# Reshaping a minibinder against MabA

Our starting design was a 68-residue minibinder with four helices, set against the bacterial 3-oxoacyl-[acyl-carrier-protein] reductase MabA. Every structure and binding effect described here was computed, and none was measured.

The target: MALVTGAGRGIGRAVAVRLSSQGYRVALTSRNADQLHETARACAGKSLVLPEDITSSEAIDRLFDTVEETWGGIEVLVANAGAATSAPVSRTTDEQWAQMLELNLTAPFRCIRRAIPTMLNQGHGRIVVVASVAAKKGEPYVSAYTASKHGVLGVVRSAAAEVAAKGITINAVCPGYVDSSMTERTIANIATATNRTTEQARAALEAKQPNGRLVTVDEVAEAVWLCVTNSALNGQGITIDGGGVQS

The starting design: GPTLNELIEEDYDGPDEDGVHRYLVRVAARVRPEDLDEFLDIFWFAVQEVGLSEEQQIEILSALKANQ

A model of the two together, with the target as the first chain:
Amino acid sequence: MALVTGAGRGIGRAVAVRLSSQGYRVALTSRNADQLHETARACAGKSLVLPEDITSSEAIDRLFDTVEETWGGIEVLVANAGAATSAPVSRTTDEQWAQMLELNLTAPFRCIRRAIPTMLNQGHGRIVVVASVAAKKGEPYVSAYTASKHGVLGVVRSAAAEVAAKGITINAVCPGYVDSSMTERTIANIATATNRTTEQARAALEAKQPNGRLVTVDEVAEAVWLCVTNSALNGQGITIDGGGVQS
Amino acid sequence: GPTLNELIEEDYDGPDEDGVHRYLVRVAARVRPEDLDEFLDIFWFAVQEVGLSEEQQIEILSALKANQ
């Protein structure tokens, strides 16, 4: 039994579909019920569509209670939900700061906190947080986002150390620039706006990664699956960016 | 003309996708040719992580095209 947050599209959808193809019953949560139903239709096995706002502590408790009552436990948690904002450091408001910490740090912390007692009783568990290379590297105009991603990697490390001997692993995956359903359209629009060929526009974006291409959602899902299946991986932030961040 | 950093400092309009959309439209209308690739990096991050709609993307890119 698995629970995936942010499961309505992108990486979360790819992870949910991968877990389902491997025999997991997958509980799917996000705020967008229609997107969750699209993910459920792509899953090979049983799924449970649970629209919720995970910034609410009560909503998190409700999610875990529902999955435990329906399926008897939770073996895999993938905490993928998150958001970003952009501002110069000098213009980053206390409200933006708090919002990024709430969405990208506090919410996944609460999910981890809620999952651990169940996994301890089971003697088995796998927690994977989808973070970002921003957990390890700074970029301009995203200081609050960057801080929140660095922070969640810290939670992963600390929680993993506490439960390492208990049959539980806790890891993060840290993707670079990921090719999404919007990527081709965005590239085409950039090409038009800048009088470039689509090949030129794509190459400019891909040059940000040393291997000259974007990461696919399936490549991220493979890394998540590795964290689920390889118990020697524990307390790690696994970078998937074609060689950009080497920590 | 002003650098990309100066434009962003001047035109910043708030943290949500609507505020990010609004200041990027203004910046796109004034960005220097030598700052184009850096602007596109910021735009790309906004599409991927902030979640700009296709309509918002088109408005920003139309302002960029008109600046040429």

The binder's helix 3 sat at the center of the interface, with Trp44 against the target's Tyr177, Thr183, Thr186 and Leu205, and Phe45 nearby. On one side, helix 1, the following loop and helix 2 met the target from Thr85 to Gln96. On the other, helix 4 lay along the target helix carrying Arg185 and Ile190.

## 1. F45D

With F45D, binding was predicted to be poorer. In helix 3, the binder's Phe45 had rested against the target's Ala84, Val142 and Tyr145, and the mutant could not be placed reliably. That largely nonpolar patch probably suited a ring better than a short carboxylate, which is costly to take out of water. We kept the starting design.

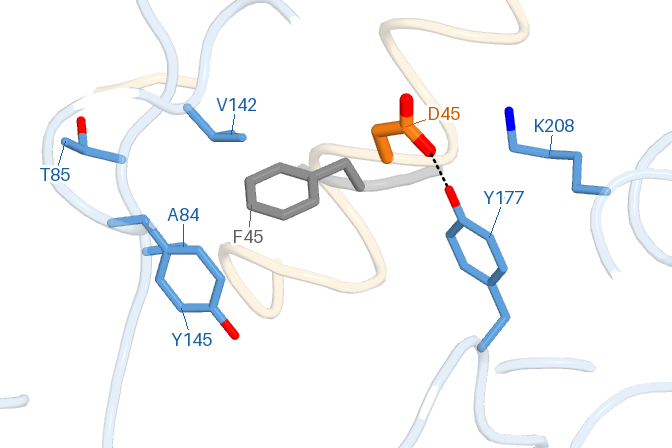
F45D near the target's Ala84, Val142 and Tyr145, with the old side chain gray, the new one orange and target residues blue. Only one of the repeated predictions is pictured each time, with dashes for its possible hydrogen bonds; some don't hold up in repeat predictions, and the text doesn't count them.

## 2. P15E + F43Y + E49T

The P15E + F43Y + E49T mutant's predicted engagement with the target faded. The binder's loop residue Pro15 had touched the target's Gln96 and made a backbone hydrogen bond to Thr85. In helix 3, Phe43 had leaned on the target's Ile190, while Glu49 had hydrogen-bonded to Tyr145 and, backbone to backbone, to Ala84. With no trustworthy pose, we could not blame any single replacement, and none was kept.

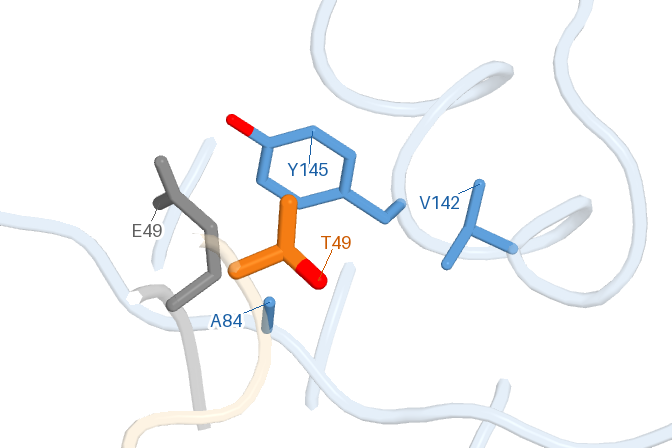
E49T beside the target's Ala84, Val142 and Tyr145.

## 3. I8Q + K65L

Consider I8Q + K65L. Relative to the best design so far, predicted affinity was lowered. Ile8, in the binder's helix 1, had nestled against the target's Pro88 and Tyr141, and Lys65 in helix 4 had touched Ala193. The mutant's placement was uncertain. A polar amide may have suited those two rings poorly, though we could not separate its effect from the leucine's. Both were dropped.

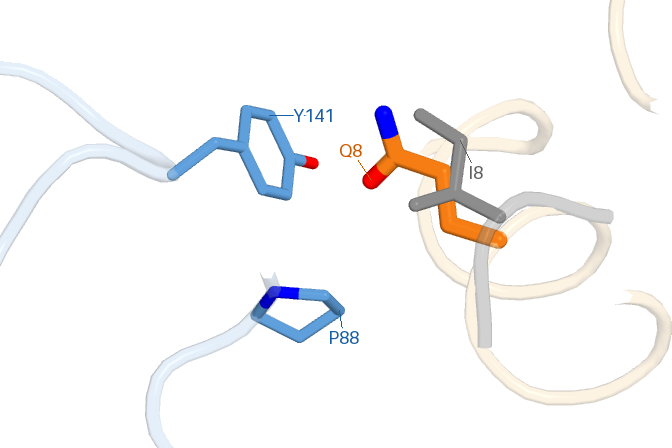
I8Q with the target's Pro88 and Tyr141.

## 4. V50F + E54F

Benchmarked against the best design so far, V50F + E54F ranked lower for predicted binding. The binder's Val50, in helix 3, had fitted against the target's Ala84 and Thr85, and Glu54 in helix 4 had formed a salt bridge with Arg185. No dependable pose emerged. Crowding at position 50 or the missing charge at 54 could have been responsible, and we kept neither replacement.

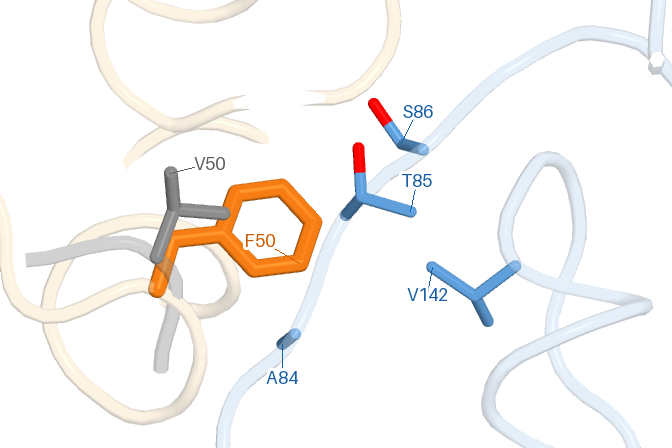
V50F near the target's Ala84, Thr85, Ser86 and Val142.

## 5. I8E + D41G

Against the target, I8E + D41G was predicted to perform worse than the best design so far. This mutant, which also lacked a credible pose, put a charge where the binder's Ile8 had met the target's Pro88 and Tyr141. It also removed Asp41, the salt-bridge partner of the target's Lys208, and glycine may have loosened helix 3. We set both aside.

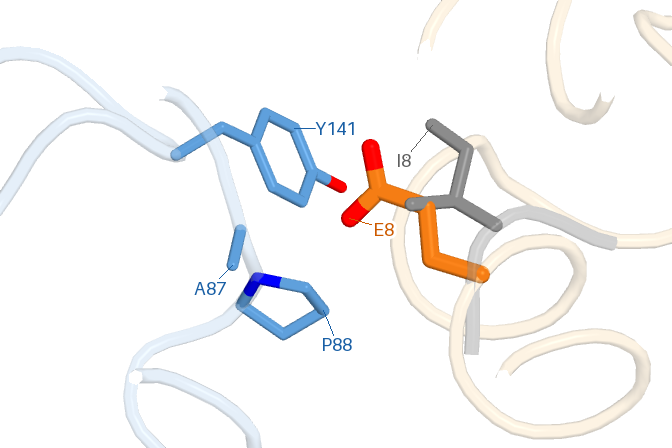
I8E beside the target's Ala87, Pro88 and Tyr141.

## 6. Q48Y

With Q48Y, binding was predicted to be comparable. Like the glutamine, the new tyrosine in the binder's helix 3 hydrogen-bonded to the backbone of the target's Val178. It also lay against Tyr177 and Val178 and bonded to Thr183. But the pose shifted. The binder's Trp44 gained the target's Ile187 and Ile190, while Asn5 lost its bond to Tyr141 and Asp41 its packing on Lys208. Gains and losses apparently canceled, and Gln48 stayed.

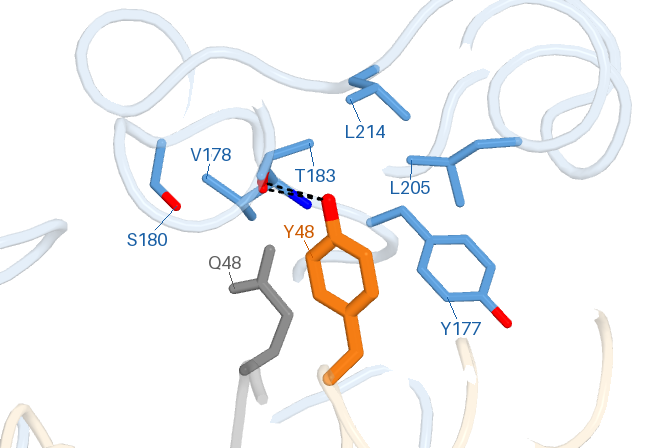
Q48Y among the target's Tyr177, Val178, Ser180 and Thr183.

## 7. I8D

The I8D mutant's predicted engagement with the target weakened. Here position 8 changed alone, and that was enough to leave the binder's placement unresolved. Together with the glutamine and glutamate mutants, this suggested that the target's Pro88 and Tyr141 disfavored a polar neighbor here. We retained Ile8.

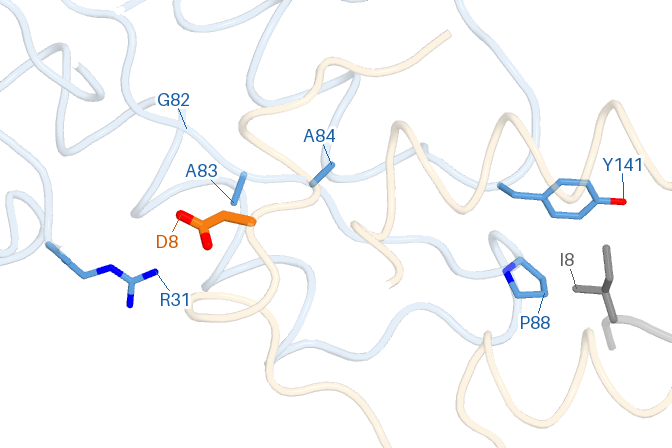
I8D, laid onto the earlier design's pose, near the target's Ala84, Pro88 and Tyr141.

## 8. N5S + Y23F

Consider N5S + Y23F. Predicted affinity was neither appreciably raised nor lowered. In the binder's helix 1, Asn5 had hydrogen-bonded to the target's Tyr141, which the shorter serine only grazed. In helix 2, removing the Tyr23 hydroxyl ended a bond to the target's Ser86. Neither bond seemed essential, although new packing between the binder's Gln48 and the target's Tyr177 may have compensated. We stayed with the starting design.

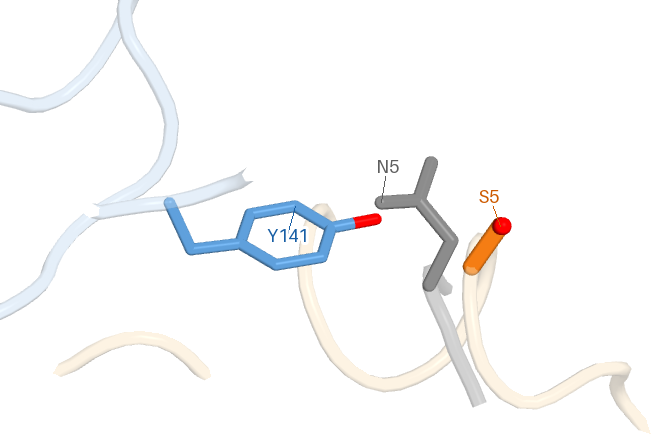
N5S beside the target's Tyr141.

## 9. E49D

Benchmarked against the best design so far, E49D ranked about equally for predicted binding. The shorter acid in helix 3 still touched the target's Ala84, but gave up the hydrogen bonds to Ala84 and Tyr145. The binder's Phe45 also traded contact with the target's Tyr145 for Ser86. These bonds seemed to contribute little on balance, and Glu49 remained.

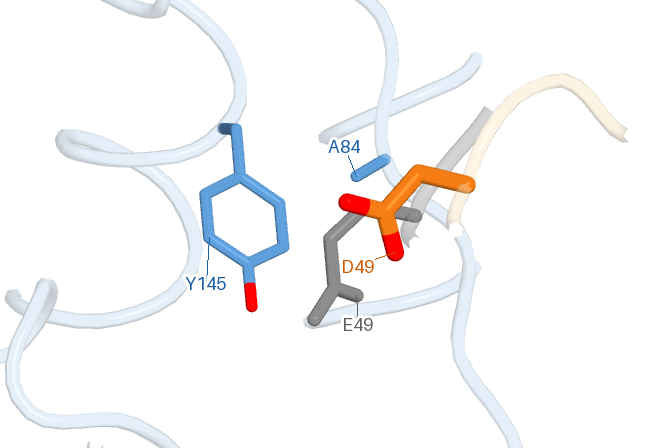
E49D with the target's Ala84 and Tyr145.

## 10. N5H + I58L

Against the target, N5H + I58L was predicted to perform better than the best design so far. The binder's His5 preserved the hydrogen bond to the target's Tyr141. In helix 4, Leu58 settled against the target's Asn189, which isoleucine had only brushed. Branching farther from the backbone may have improved the fit, but neither replacement was tested alone. We carried both forward.

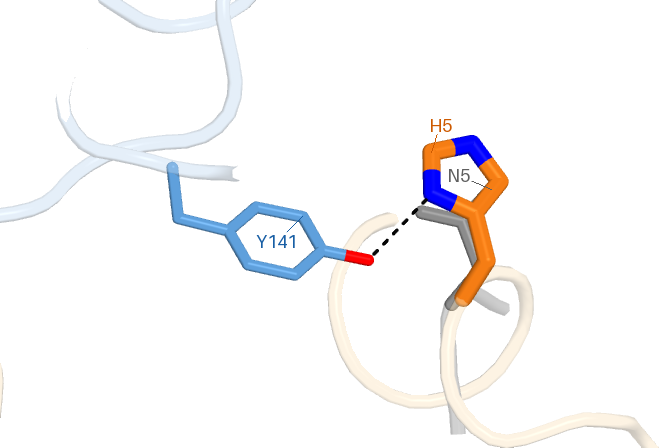
N5H next to the target's Tyr141.

## 11. Y23W

With Y23W, binding was predicted to be better. The binder's Trp23 lay against the target's Ser86 instead of hydrogen-bonding to it. Nearby, the binder's Pro15 lost its backbone bond to the target's Thr85 and gained contact with Thr93. Since phenylalanine had made no lasting contact from position 23, the broader indole probably reached surface that a smaller ring covered poorly. We kept Trp23.

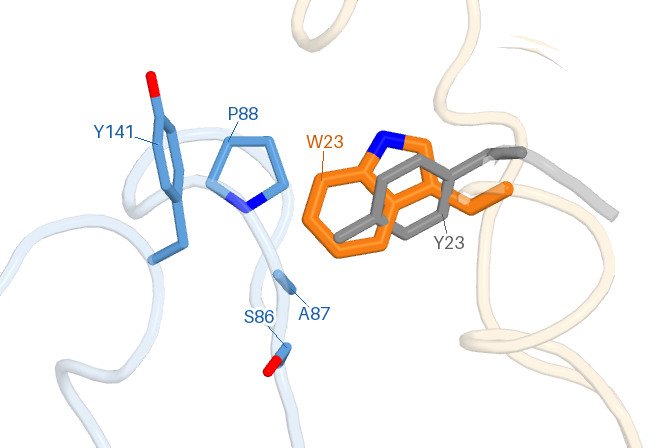
Y23W alongside the target's Ser86, Ala87, Pro88 and Tyr141.

## 12. I8A + E9V + F43Y

The I8A + E9V + F43Y mutant's predicted engagement with the target intensified. In the binder's helix 1, Ala8 still touched the target's Tyr141 but released Pro88. Val9 gave up glutamate's hydrogen bond to the target's Ser90, kept the backbone bond to Arg91, and packed against Pro88 and Arg91. Tyr43 stayed on the target's Ile190.

The binder's Trp23 now reached the target's Ala87 and Pro88, perhaps using room left by the alanine, while Gln57 lost its bond to Thr186. We could not divide the credit, but position 8 evidently tolerated a small nonpolar residue. All three replacements went forward.

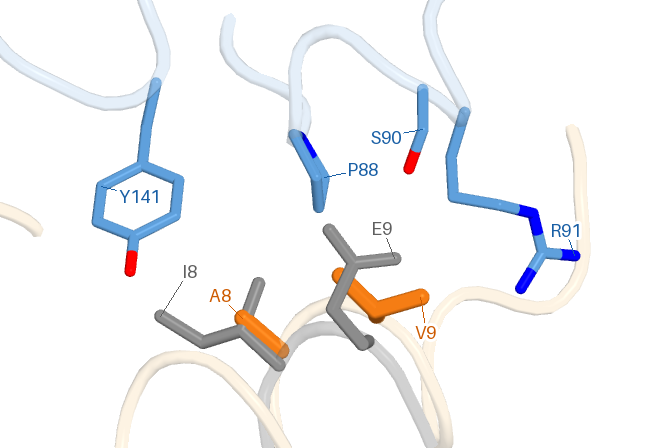
E9V and I8A with the target's Pro88, Ser90, Arg91 and Tyr141.

## 13. V9Q + Y12D + W23F

Consider V9Q + Y12D + W23F. Relative to the best design so far, predicted affinity was lowered. The binder's loop residue Tyr12 had covered the target's Ala87, Pro88 and Arg91 and hydrogen-bonded to Arg91 and Gln96, whereas aspartate held no persistent contact. Gln9 exchanged valine's contacts for a bond to the target's Ser90, and Phe23 kept Pro88 and Tyr141 but lost Ser86 and Ala87.

A new salt bridge from the binder's Asp11 to the target's Arg91 apparently could not make up for so much lost packing. We discarded all three replacements.

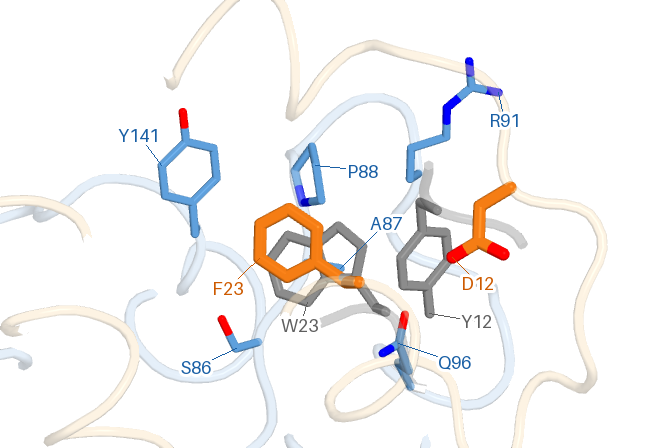
W23F and Y12D near the target's Ser86, Ala87, Pro88, Arg91, Gln96 and Tyr141.

## 14. D11N + H21A + I60V

Benchmarked against the best design so far, D11N + H21A + I60V ranked higher for predicted binding. These positions, in the binder's helices 1, 2 and 4, had no sustained target contact before or after. Elsewhere, the binder's Val20 merely lost touch with the target's Ser86, so the contacts did not explain the gain. We kept all three replacements.

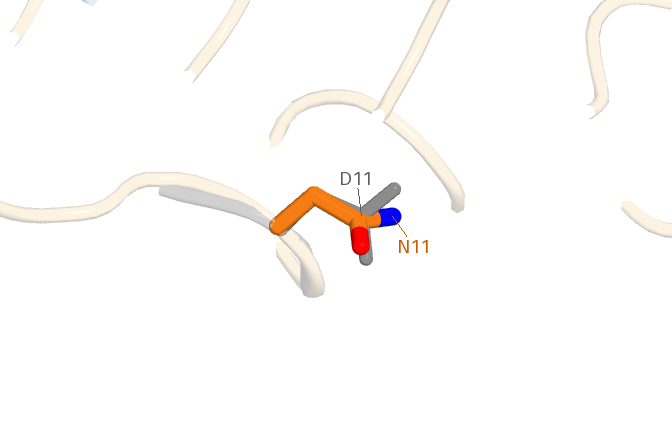
D11N, with no target residue close enough to be drawn.

## 15. Y12D + E38K + F45N

Against the target, Y12D + E38K + F45N was predicted to perform far worse than the best design so far. The binder's Asp12 only skimmed the target's Arg91. In helix 3, Asn45 abandoned the target's Ala84, Val142 and Tyr145, and Lys38 lost glutamate's faint contact with Pro140 and Tyr141. Losing two aromatic anchors was the likeliest cause, consistent with the earlier mutants at 12 and 45, though the charge reversal may have contributed. None was kept.

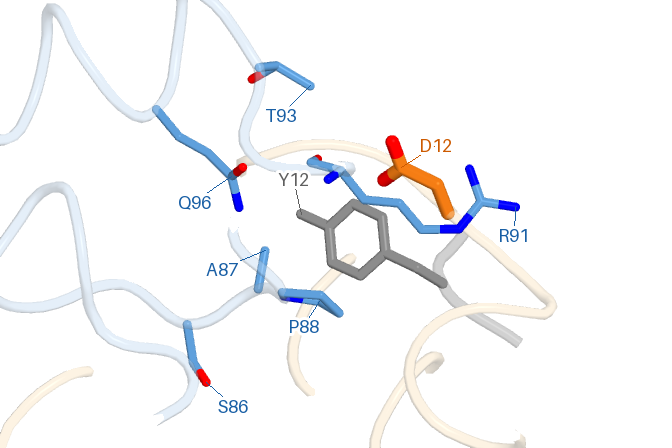
Y12D near the target's Ala87, Pro88, Arg91 and Gln96.

## What MabA wants from a binder

The best design overall was mutant 14, carrying N5H + I8A + E9V + D11N + H21A + Y23W + F43Y + I58L + I60V. It was confidently placed and predicted to bind far better than the start.

Its sequence: GPTLHELAVENYDGPDEDGVARWLVRVAARVRPEDLDEFLDIYWFAVQEVGLSEEQQLEVLSALKANQ

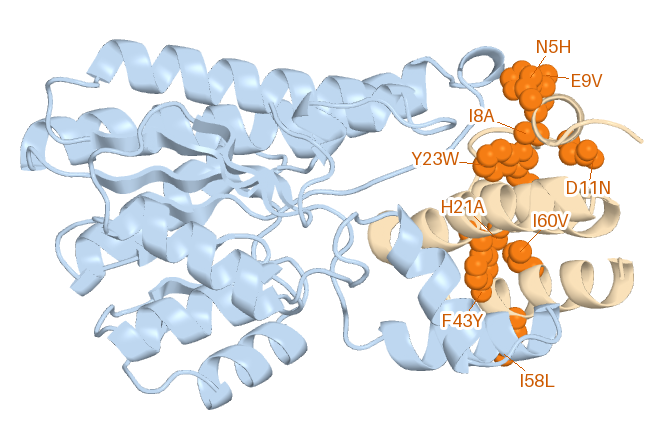
The final complex, with the target pale blue, the binder pale orange and side chains that differ from the start as orange spheres.

The predictions favored aromatic side chains at the binder's main contacts: Phe45 against the target's Ala84, Val142 and Tyr145, and Tyr12 and Trp23 around Pro88. Nonpolar Ala8 and Val9 completed that second cluster. The binder's Trp44, against the target's Tyr177 and Leu205, and Leu61, against Ile190, also carried the interface, though neither was varied.

The best design retained a compact Val50 and acids at 37, 41 and 54, facing the target's Arg196, Lys208 and Arg185, but their separate contributions were untested. Hydrogen bonds from the binder's positions 5, 23 and 49 appeared expendable. The predictions argued against polar or acidic residues at 8 and 45 and, less directly, aspartate at 12. Above all, they favored keeping the target's Pro88 and the patch around Val142 covered by well-fitted nonpolar surface.